# Side-chain replacements in a minibinder against a bacterial four-helix bundle

The starting design was an 89-residue helical minibinder that sat against its target, a bacterial four-helix bundle protein, mainly through helices 2 and 3.

Target sequence: MDYATDFNEKYRQRTKLFAVSVIRFYSAFCKHDDETRILGKQLLRSGTSVAANFRAVTRGRSNAEKFSKLCIVVEETDESLFWLELLEEALLIETKHIESIKREAEELLKIFSITRKKWRQQ

Starting binder: PSLAEIRANYRRIAERFREFAEEVGRSAGASPERAQDAAGFLAYLFGLDSDEPVILTDDDAEDIKESLMVFFGLDDDTARGYAREFLAQ

Structure prediction before any mutation:
Amino acid sequence: MDYATDFNEKYRQRTKLFAVSVIRFYSAFCKHDDETRILGKQLLRSGTSVAANFRAVTRGRSNAEKFSKLCIVVEETDESLFWLELLEEALLIETKHIESIKREAEELLKIFSITRKKWRQQ
Amino acid sequence: PSLAEIRANYRRIAERFREFAEEVGRSAGASPERAQDAAGFLAYLFGLDSDEPVILTDDDAEDIKESLMVFFGLDDDTARGYAREFLAQ
């Protein structure tokens, strides 16, 4: 079994679904006032960038290129988590609407951080 | 040792790692399917799912521990124990 191909396919799809969830979250909860819209737009940029850059990881032509793109994936995932934390902690969006997408960002961040660590050591 | 023996040993190590990670996942409460899935991802992360030979040593203990913590929700002491157990074989 080629686990490298399975990993790329699963996380390509999982990051795409995360980006879709960010888009839907923005549309449902982030347009009703200026502060929420501004933070929501930052989240929209970073969250969709996670998926775009992970797609670039899977298409990389060298280990250096893959690693460079993975570093960006980690940064954008962490930034997405930060915007979600601000939206919740500033009481702009209720926890019940944000906890699922925030948990996914946390999980992705942990996974990609370990991957970056392993790839840097190689 | 011959090249064939060296290659067989690397394949055996990769198989051992997947079985180890799957068993740890099941012990942590994951379903068989989820444990198998996570074990495959971990083998990939450690380069065990490629044509290049990879040897895991005591230097890998911290990375193995951290991976078990992330993928199976284990605490530090439990994950460290599993990592040391695998590397001792």
């Amino acid at each position: 079994m080629d686990y490298a191909t399975d990993f790329n396919e699963k996380y390509r799809q999982r990051t795409k679904l995360f980006a879709v969830s960010v888009i839907r979250f923005y549309s449902a909860f982030c347009k009703h006032d200026d502060e929420t819209r501004i933070l929501g737009k930052q989240l929209l940029r970073s969250g969709t960038s996670v998926a775009a850059n992970f797609r670039a990881v899977t298409r990389g032509r060298s280990n250096a290129e893959k690693f460079s793109k993975l570093c960006i994936v980690v940064e954008e995932t962490d930034e997405s988590l930060f915007w979600l934390e601000l939206l919740e902690e500033a009481l702009l969006i209720e926890t019940k609407h944000i906890e699922s997408i925030k948990r996914e960002a946390e999980e992705l961040l942990k996974i990609f951080s370990i991957t970056r660590k392993k790839w840097r050591q190689q | 040792p011959s090249l064939a023996e060296i290659r067989a040993n690397y394949r055996r190590i990769a198989e051992r790692f997947r079985e180890f990670a799957e068993e740890v996942g099941r012990s942590a409460g994951a379903s068989p399917e989820r444990a198998q899935d996570a074990a495959g991802f971990l083998a990939y992360l450690f380069g065990l799912d490629s044509d290049e030979p990879v040897i895991l040593t005591d230097d890998d203990a911290e990375d193995i521990k951290e991976s078990l913590m992330v993928f199976f929700g284990l605490d530090d002491d439990t994950a460290r124990g599993y990592a040391r157990e695998f590397l001792a074989q």

All structures and binding changes described here were computed, not measured.

Binder Arg18, Phe41, Tyr44 and Asp49 covered an early stretch of the target comprising Tyr3, Ala4, Phe7 and Lys10. Binder Leu45, Phe46, Val70 and Phe71 lay along the target's C-terminal helix, where binder Asp63 paired with target Lys117 and Lys118, and binder Glu66 with Lys117. The starting design served as the first lead, and each trial made replacements in the current lead.

## Helix 2, the following loop and helix 3

Trial 1, Asp49Glu/Val70Ile, gave no real departure from the current lead in predicted affinity. In the loop, Glu49 still rested on target Tyr3, and on helix 3, Ile70 still met target Lys110 and Ile114. Each replacement added one carbon without reaching a new partner, and neither was kept.

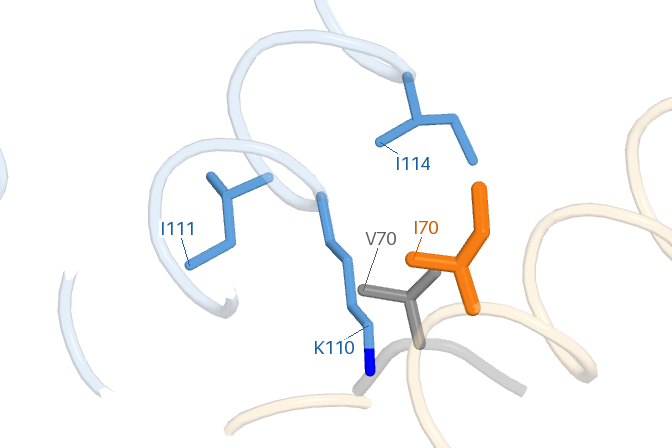
Val70Ile near target Lys110, Ile111 and Ile114, with the old side chain gray, the new one orange and target residues blue. Each close-up shows one of several predicted models, with close polar atoms joined by dashes; only those that persist from model to model count as bonds in the text.

Trial 2 introduced Tyr44Arg/Glu66Arg, and the modelled grip loosened. No reliable binding arrangement emerged. Arg44 put a charge where a helix 2 ring had covered target Tyr3, Ala4 and Phe7, while Arg66 reversed the charge that had paired with target Lys117. Either could explain the decline.

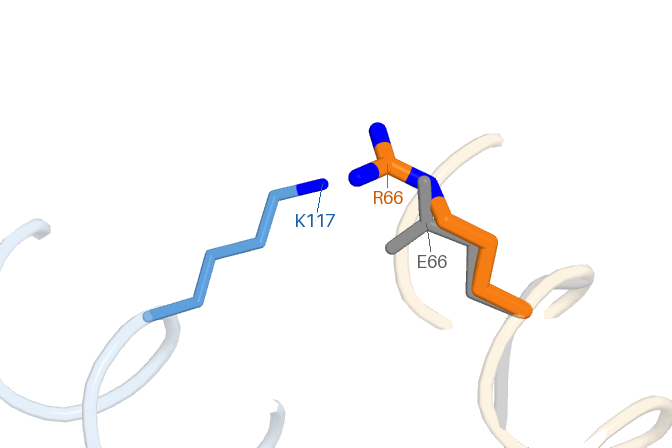
Glu66Arg near target Lys117, with the variant laid onto the earlier design's pose.

In trial 3, Tyr44Phe/Asp49Gly appeared to leave the binder far better at binding in the model. Phe44 kept target Phe7 and traded Tyr3 and Ala4 for Asn8, Phe54, Thr115 and Trp119, while Gly49 gave up the loop's contact with Tyr3. Binder Ala14 now met Tyr3, and binder Arg34 paired with target Glu107. Losing the hydroxyl may have let the ring settle into a largely nonpolar pocket, although the glycine could also have helped by freeing the loop. This variant became the current lead.

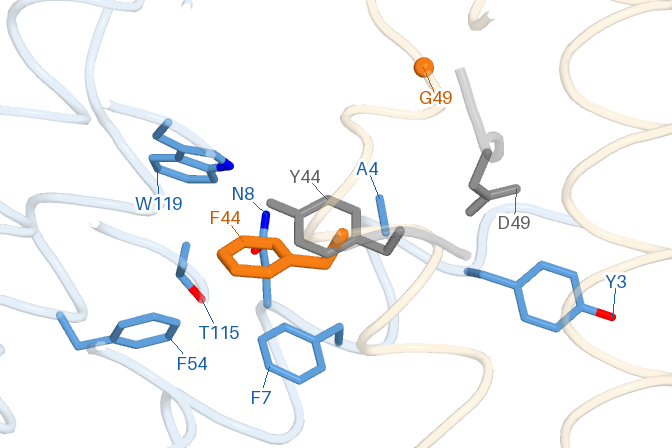
Tyr44Phe/Asp49Gly with target Tyr3, Phe7, Phe54, Thr115 and Trp119.

The trial 4 pair, Phe44Ile/Leu45Tyr, was predicted to disfavor binding strongly. Its placement on the target was uncertain. Ile44 lacked the flat ring that had reached target Phe7 and Trp119, and Tyr45 added bulk where leucine had fitted against target Ile114, Thr115 and Lys118. The shape of this helix 2 surface probably mattered.

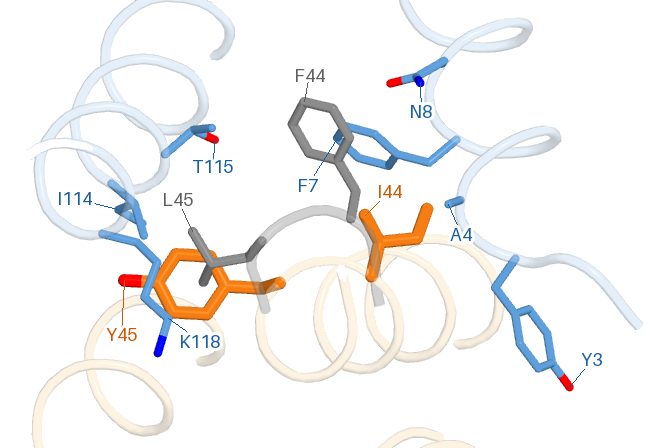
Phe44Ile/Leu45Tyr with target Phe7, Ile114, Thr115 and Lys118.

## The charged rim and helix 1

With Arg34His/Glu66Leu in trial 5, the binder was expected to bind much worse. On helix 2, His34 lost the salt bridge to target Glu107, although it also removed a positive charge from beside target Arg14. Leu66 only grazed target Ile114 and Lys117, where glutamate had packed against the former and paired with the latter. The lost charge pairing was a plausible cause.

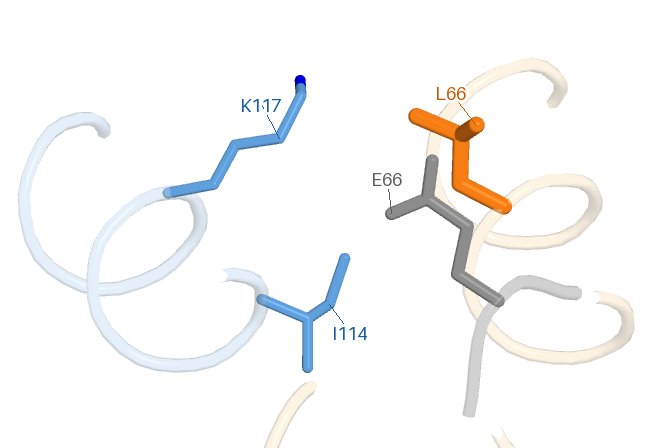
Glu66Leu near target Ile114 and Lys117.

Trial 6, Arg18His/Phe71Gln, brought a decline in predicted affinity. His18 on helix 1 preserved the contact with target Tyr3. Gln71 on helix 3, however, merely brushed target Tyr11 and Ile111, a polar amide standing in for the ring that had covered Ile111. Binder Arg34 also lost target Glu107, so the cause may not have been purely local.

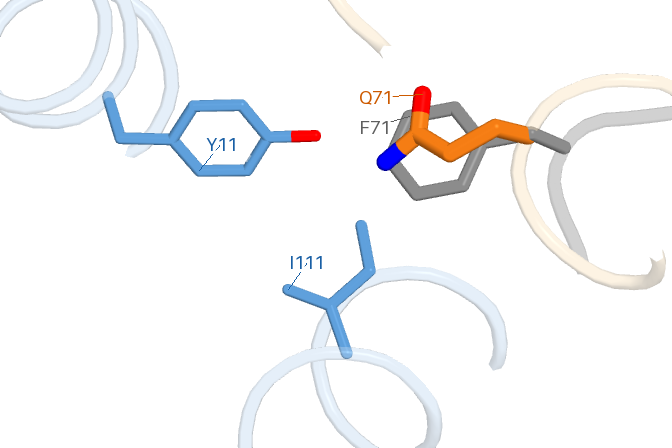
Phe71Gln near target Tyr11 and Ile111.

Trial 7 introduced Phe46Lys/Glu66Leu, which sharply loosened the computed grip. Phe46 on helix 2 had lain against target Lys118, whereas Lys46 set a like charge beside it, and binder Asp60 lost its salt bridge to that lysine. Leu66 touched target Ile114 but could not pair with Lys117. Both replacements probably suited this positive patch poorly.

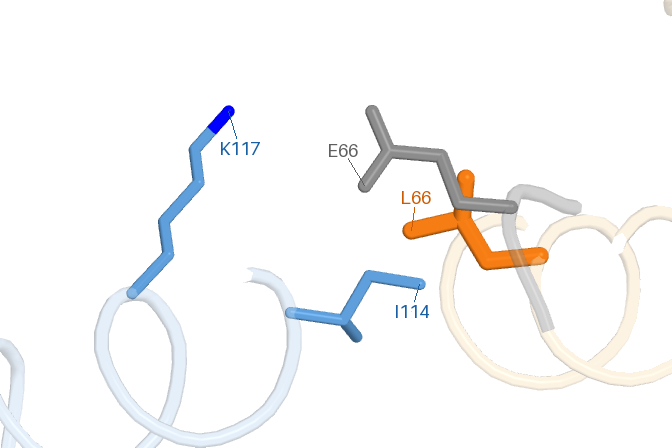
Glu66Leu beside target Ile114 and Lys117.

In trial 8, Ala43Met/Asp63Trp left modelled binding about the same. Met43 on helix 2 touched target Tyr3, as alanine had. Trp63 on helix 3 gave up the salt bridge to target Lys117 but spread across Ile114, Lys117, Lys118 and Gln121. Broader packing may have offset the lost charge, and the lead was unchanged.

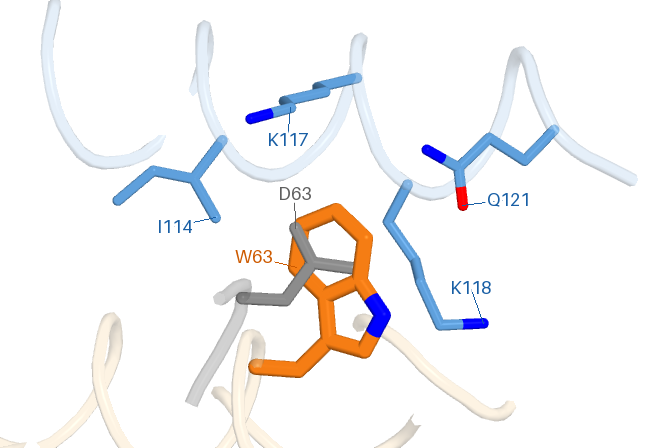
Asp63Trp with target Ile114, Lys117, Lys118 and Gln121.

The trial 9 pair, Arg16Ala/Glu19Asp, appeared neutral for predicted binding and was not kept. Neither helix 1 position held a lasting contact with the target before or after replacement, consistent with the lack of effect.

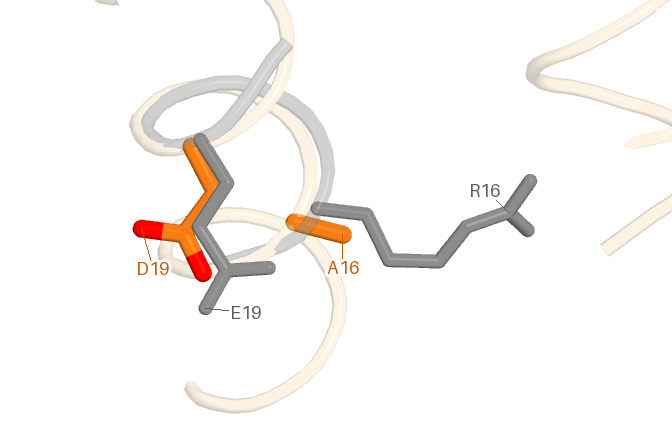
Arg16Ala/Glu19Asp, with no target residue close enough to be drawn.

## The aromatic face of helix 2 and its surroundings

With Phe41Leu/Ala43Leu in trial 10, the binder was expected to bind much worse. It could not be placed with confidence. Phe41 had spanned target Phe7, Ile111 and Ile114, which the smaller leucine may have covered poorly. Crowding of target Tyr3 by the branched Leu43 was also possible, although methionine had apparently been accommodated there.

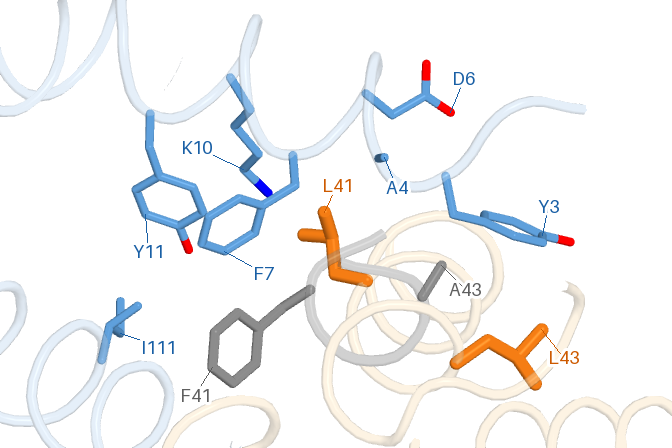
Phe41Leu/Ala43Leu with target Tyr3, Phe7, Lys10 and Ile111.

Trial 11, Glu66Asp/Glu85Arg, left predicted affinity essentially level, and the lead stood. The shorter Asp66 retained both the contact with target Ile114 and the salt bridge to Lys117, while position 85 on helix 4 remained out of contact. Alongside the leucine and arginine variants, this suggested that charge mattered more than length at position 66.

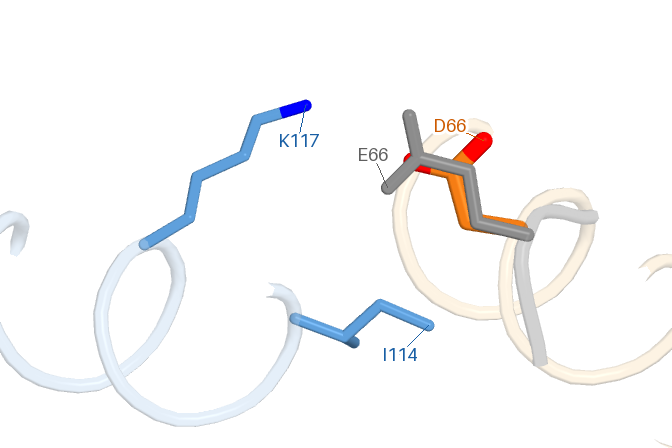
Glu66Asp near target Ile114 and Lys117.

Trial 12 introduced Phe41Trp/Val70Lys, and the modelled grip loosened greatly. Trp41 still met target Phe7, Ile111 and Ile114, but Lys70 lost valine's contact with target Lys110. The binder shifted, and its Arg34 separated from target Glu107. The larger ring or repulsion between the lysines could have displaced it.

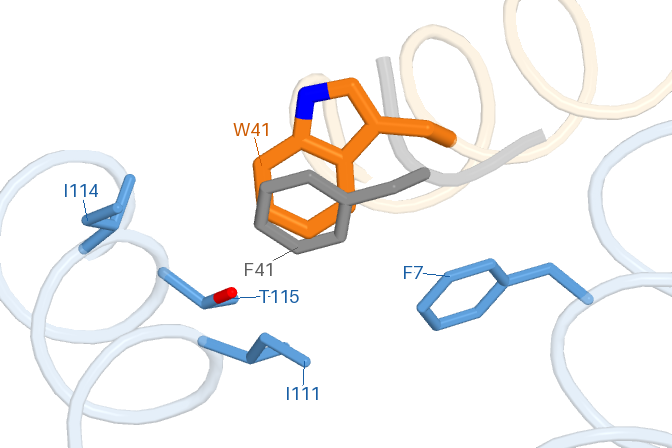
Phe41Trp with target Phe7, Ile111, Ile114 and Thr115.

In trial 13, Arg34Glu/Phe44Trp appeared to leave the binder far worse at binding in the model. No dependable pose was found. Glu34 brought a negative charge to the position that had paired with target Glu107, and Trp44 may have been too large for the pocket between target Phe7 and Trp119.

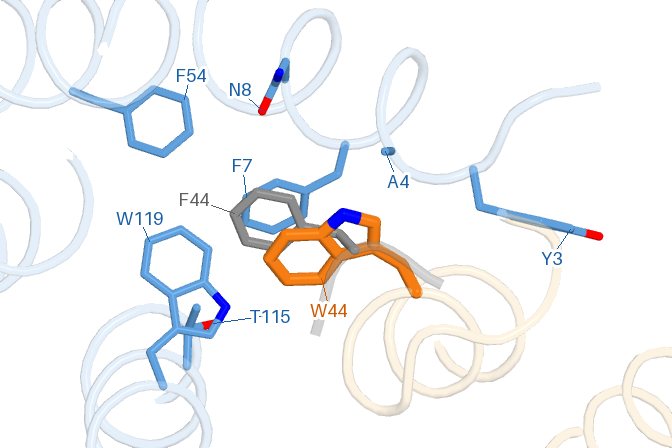
Phe44Trp with target Phe7, Phe54, Thr115 and Trp119.

The trial 14 pair, Asp37Met/Leu45Gln, was predicted to disfavor binding heavily. Met37 on helix 2 lay against target Tyr11 and Arg14 but lost aspartate's hydrogen bond to Tyr11. Gln45 kept target Lys118 and a backbone hydrogen bond to Trp119, yet lost Ile114 and Thr115. Because the Tyr11 bond had also vanished in neutral trials, reduced nonpolar packing at position 45 seemed the likelier cause.

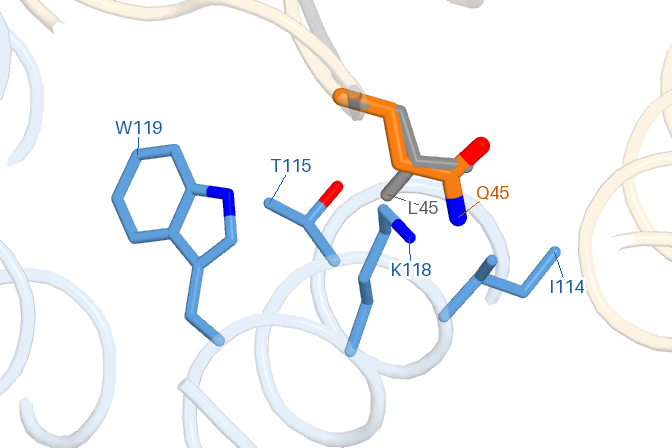
Leu45Gln with target Ile114, Thr115, Lys118 and Trp119.

## Around target Tyr3 and the C-terminal helix

With Gly25Ala/Ala39Phe in trial 15, the binder was expected to bind better. On helix 2, Phe39 reached target Tyr3, which alanine had not, and binder Leu48 joined it there. Binder Asp37 moved from target Tyr11 to a salt bridge with Lys10, as it had in some neutral trials. Ala25 made no lasting contact but may have steadied helix 1, so the gain could not be assigned to the new ring alone. This variant became the current lead.

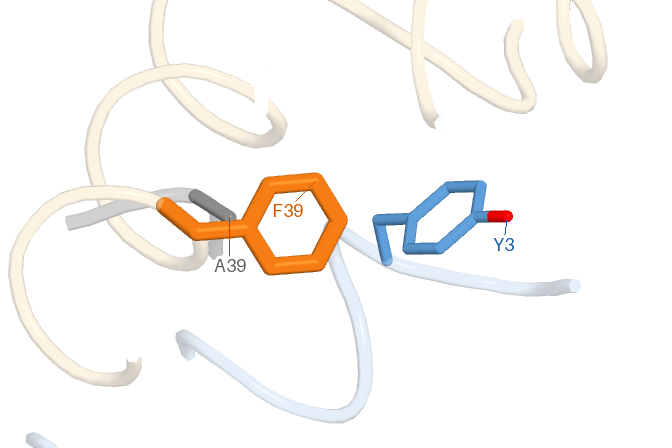
Ala39Phe beside target Tyr3.

Trial 16, Phe39Tyr/Phe41Gln, brought a large decline in predicted affinity. Tyr39 stayed on target Tyr3, but Gln41 retained only target Phe7, losing Ile111 and Ile114. Binder Asp63 also lost its salt bridge to target Lys117. A polar amide was probably a poor match for the two isoleucines.

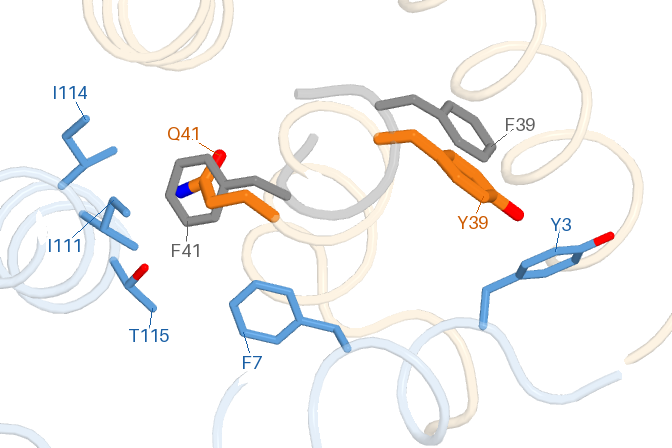
Phe39Tyr/Phe41Gln with target Tyr3, Phe7, Ile111 and Ile114.

Trial 17 introduced Gly49Ser/Ser67Lys, which greatly weakened the computed grip. The binder's position was left in doubt. Gly49 had made no lasting contact and Ser67 on helix 3 had only skimmed target Ile114, so lost contacts explained little. A long, charged lysine may have fitted badly there, or serine may have restricted the loop.

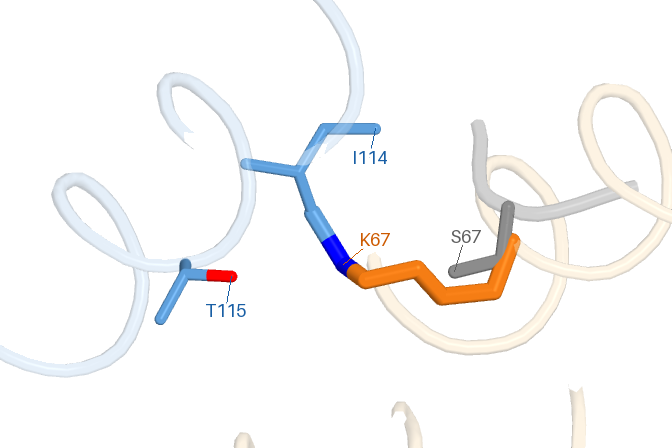
Ser67Lys near target Ile114 and Thr115.

In trial 18, Leu45Met/Asp60Glu appeared to leave the binder worse at binding in the model. Met45 kept target Ile114 but lost Lys118, and Glu60 on helix 3 only grazed that lysine, with which aspartate had formed a salt bridge. Both replacements conserved the chemistry, which suggested that this site was sensitive to geometry.

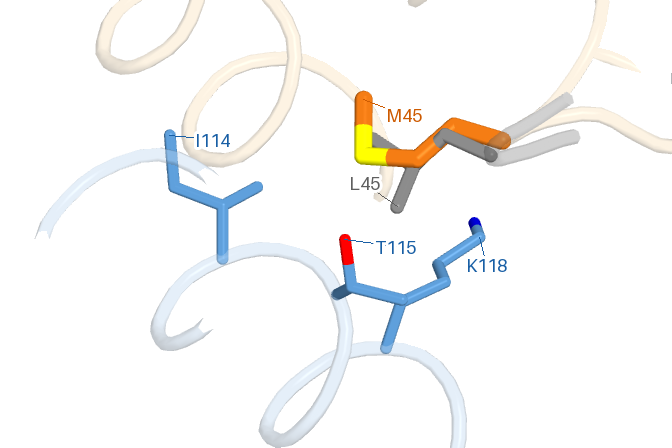
Leu45Met with target Ile114, Thr115 and Lys118.

## The final interface

The best design came from trial 15 and carried Gly25Ala/Ala39Phe/Tyr44Phe/Asp49Gly. It was predicted to bind far better than the starting design, with a confidently modelled interface.

Final binder: PSLAEIRANYRRIAERFREFAEEVARSAGASPERAQDAFGFLAFLFGLGSDEPVILTDDDAEDIKESLMVFFGLDDDTARGYAREFLAQ

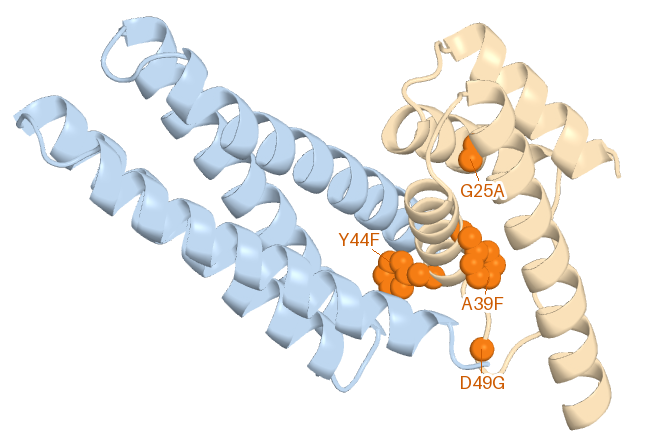
The final complex, with the target pale blue, the binder pale orange and side chains that differ from the start shown as orange spheres.

## What the target favored

Because replacements were made in pairs, preferences at single positions remained inferences. The predictions favored a closely fitted nonpolar face on binder helix 2: Phe41 across target Phe7, Ile111 and Ile114, Phe44 between target Phe7 and Trp119, and Leu45 and Phe46 against target Lys118. They also favored a ring at binder position 39 beside target Tyr3, Phe71 over target Ile111, a small nonpolar residue at position 70 and glycine in the loop at 49.

At the rim, the predictions favored complementary charge. Binder Asp60 and Asp63 paired with target Lys118, Asp63 and an acidic residue at 66 with target Lys117, and Arg34 with target Glu107. Broad aromatic packing appeared to be an acceptable substitute at position 63.

The changes to avoid, judging from the predicted declines, were resizing or adding polarity to binder Phe41, Phe44 and Leu45, removing the acid at 66, and placing positive charges at 46, 66, 67 or 70, along the target's lysine-rich C-terminal helix.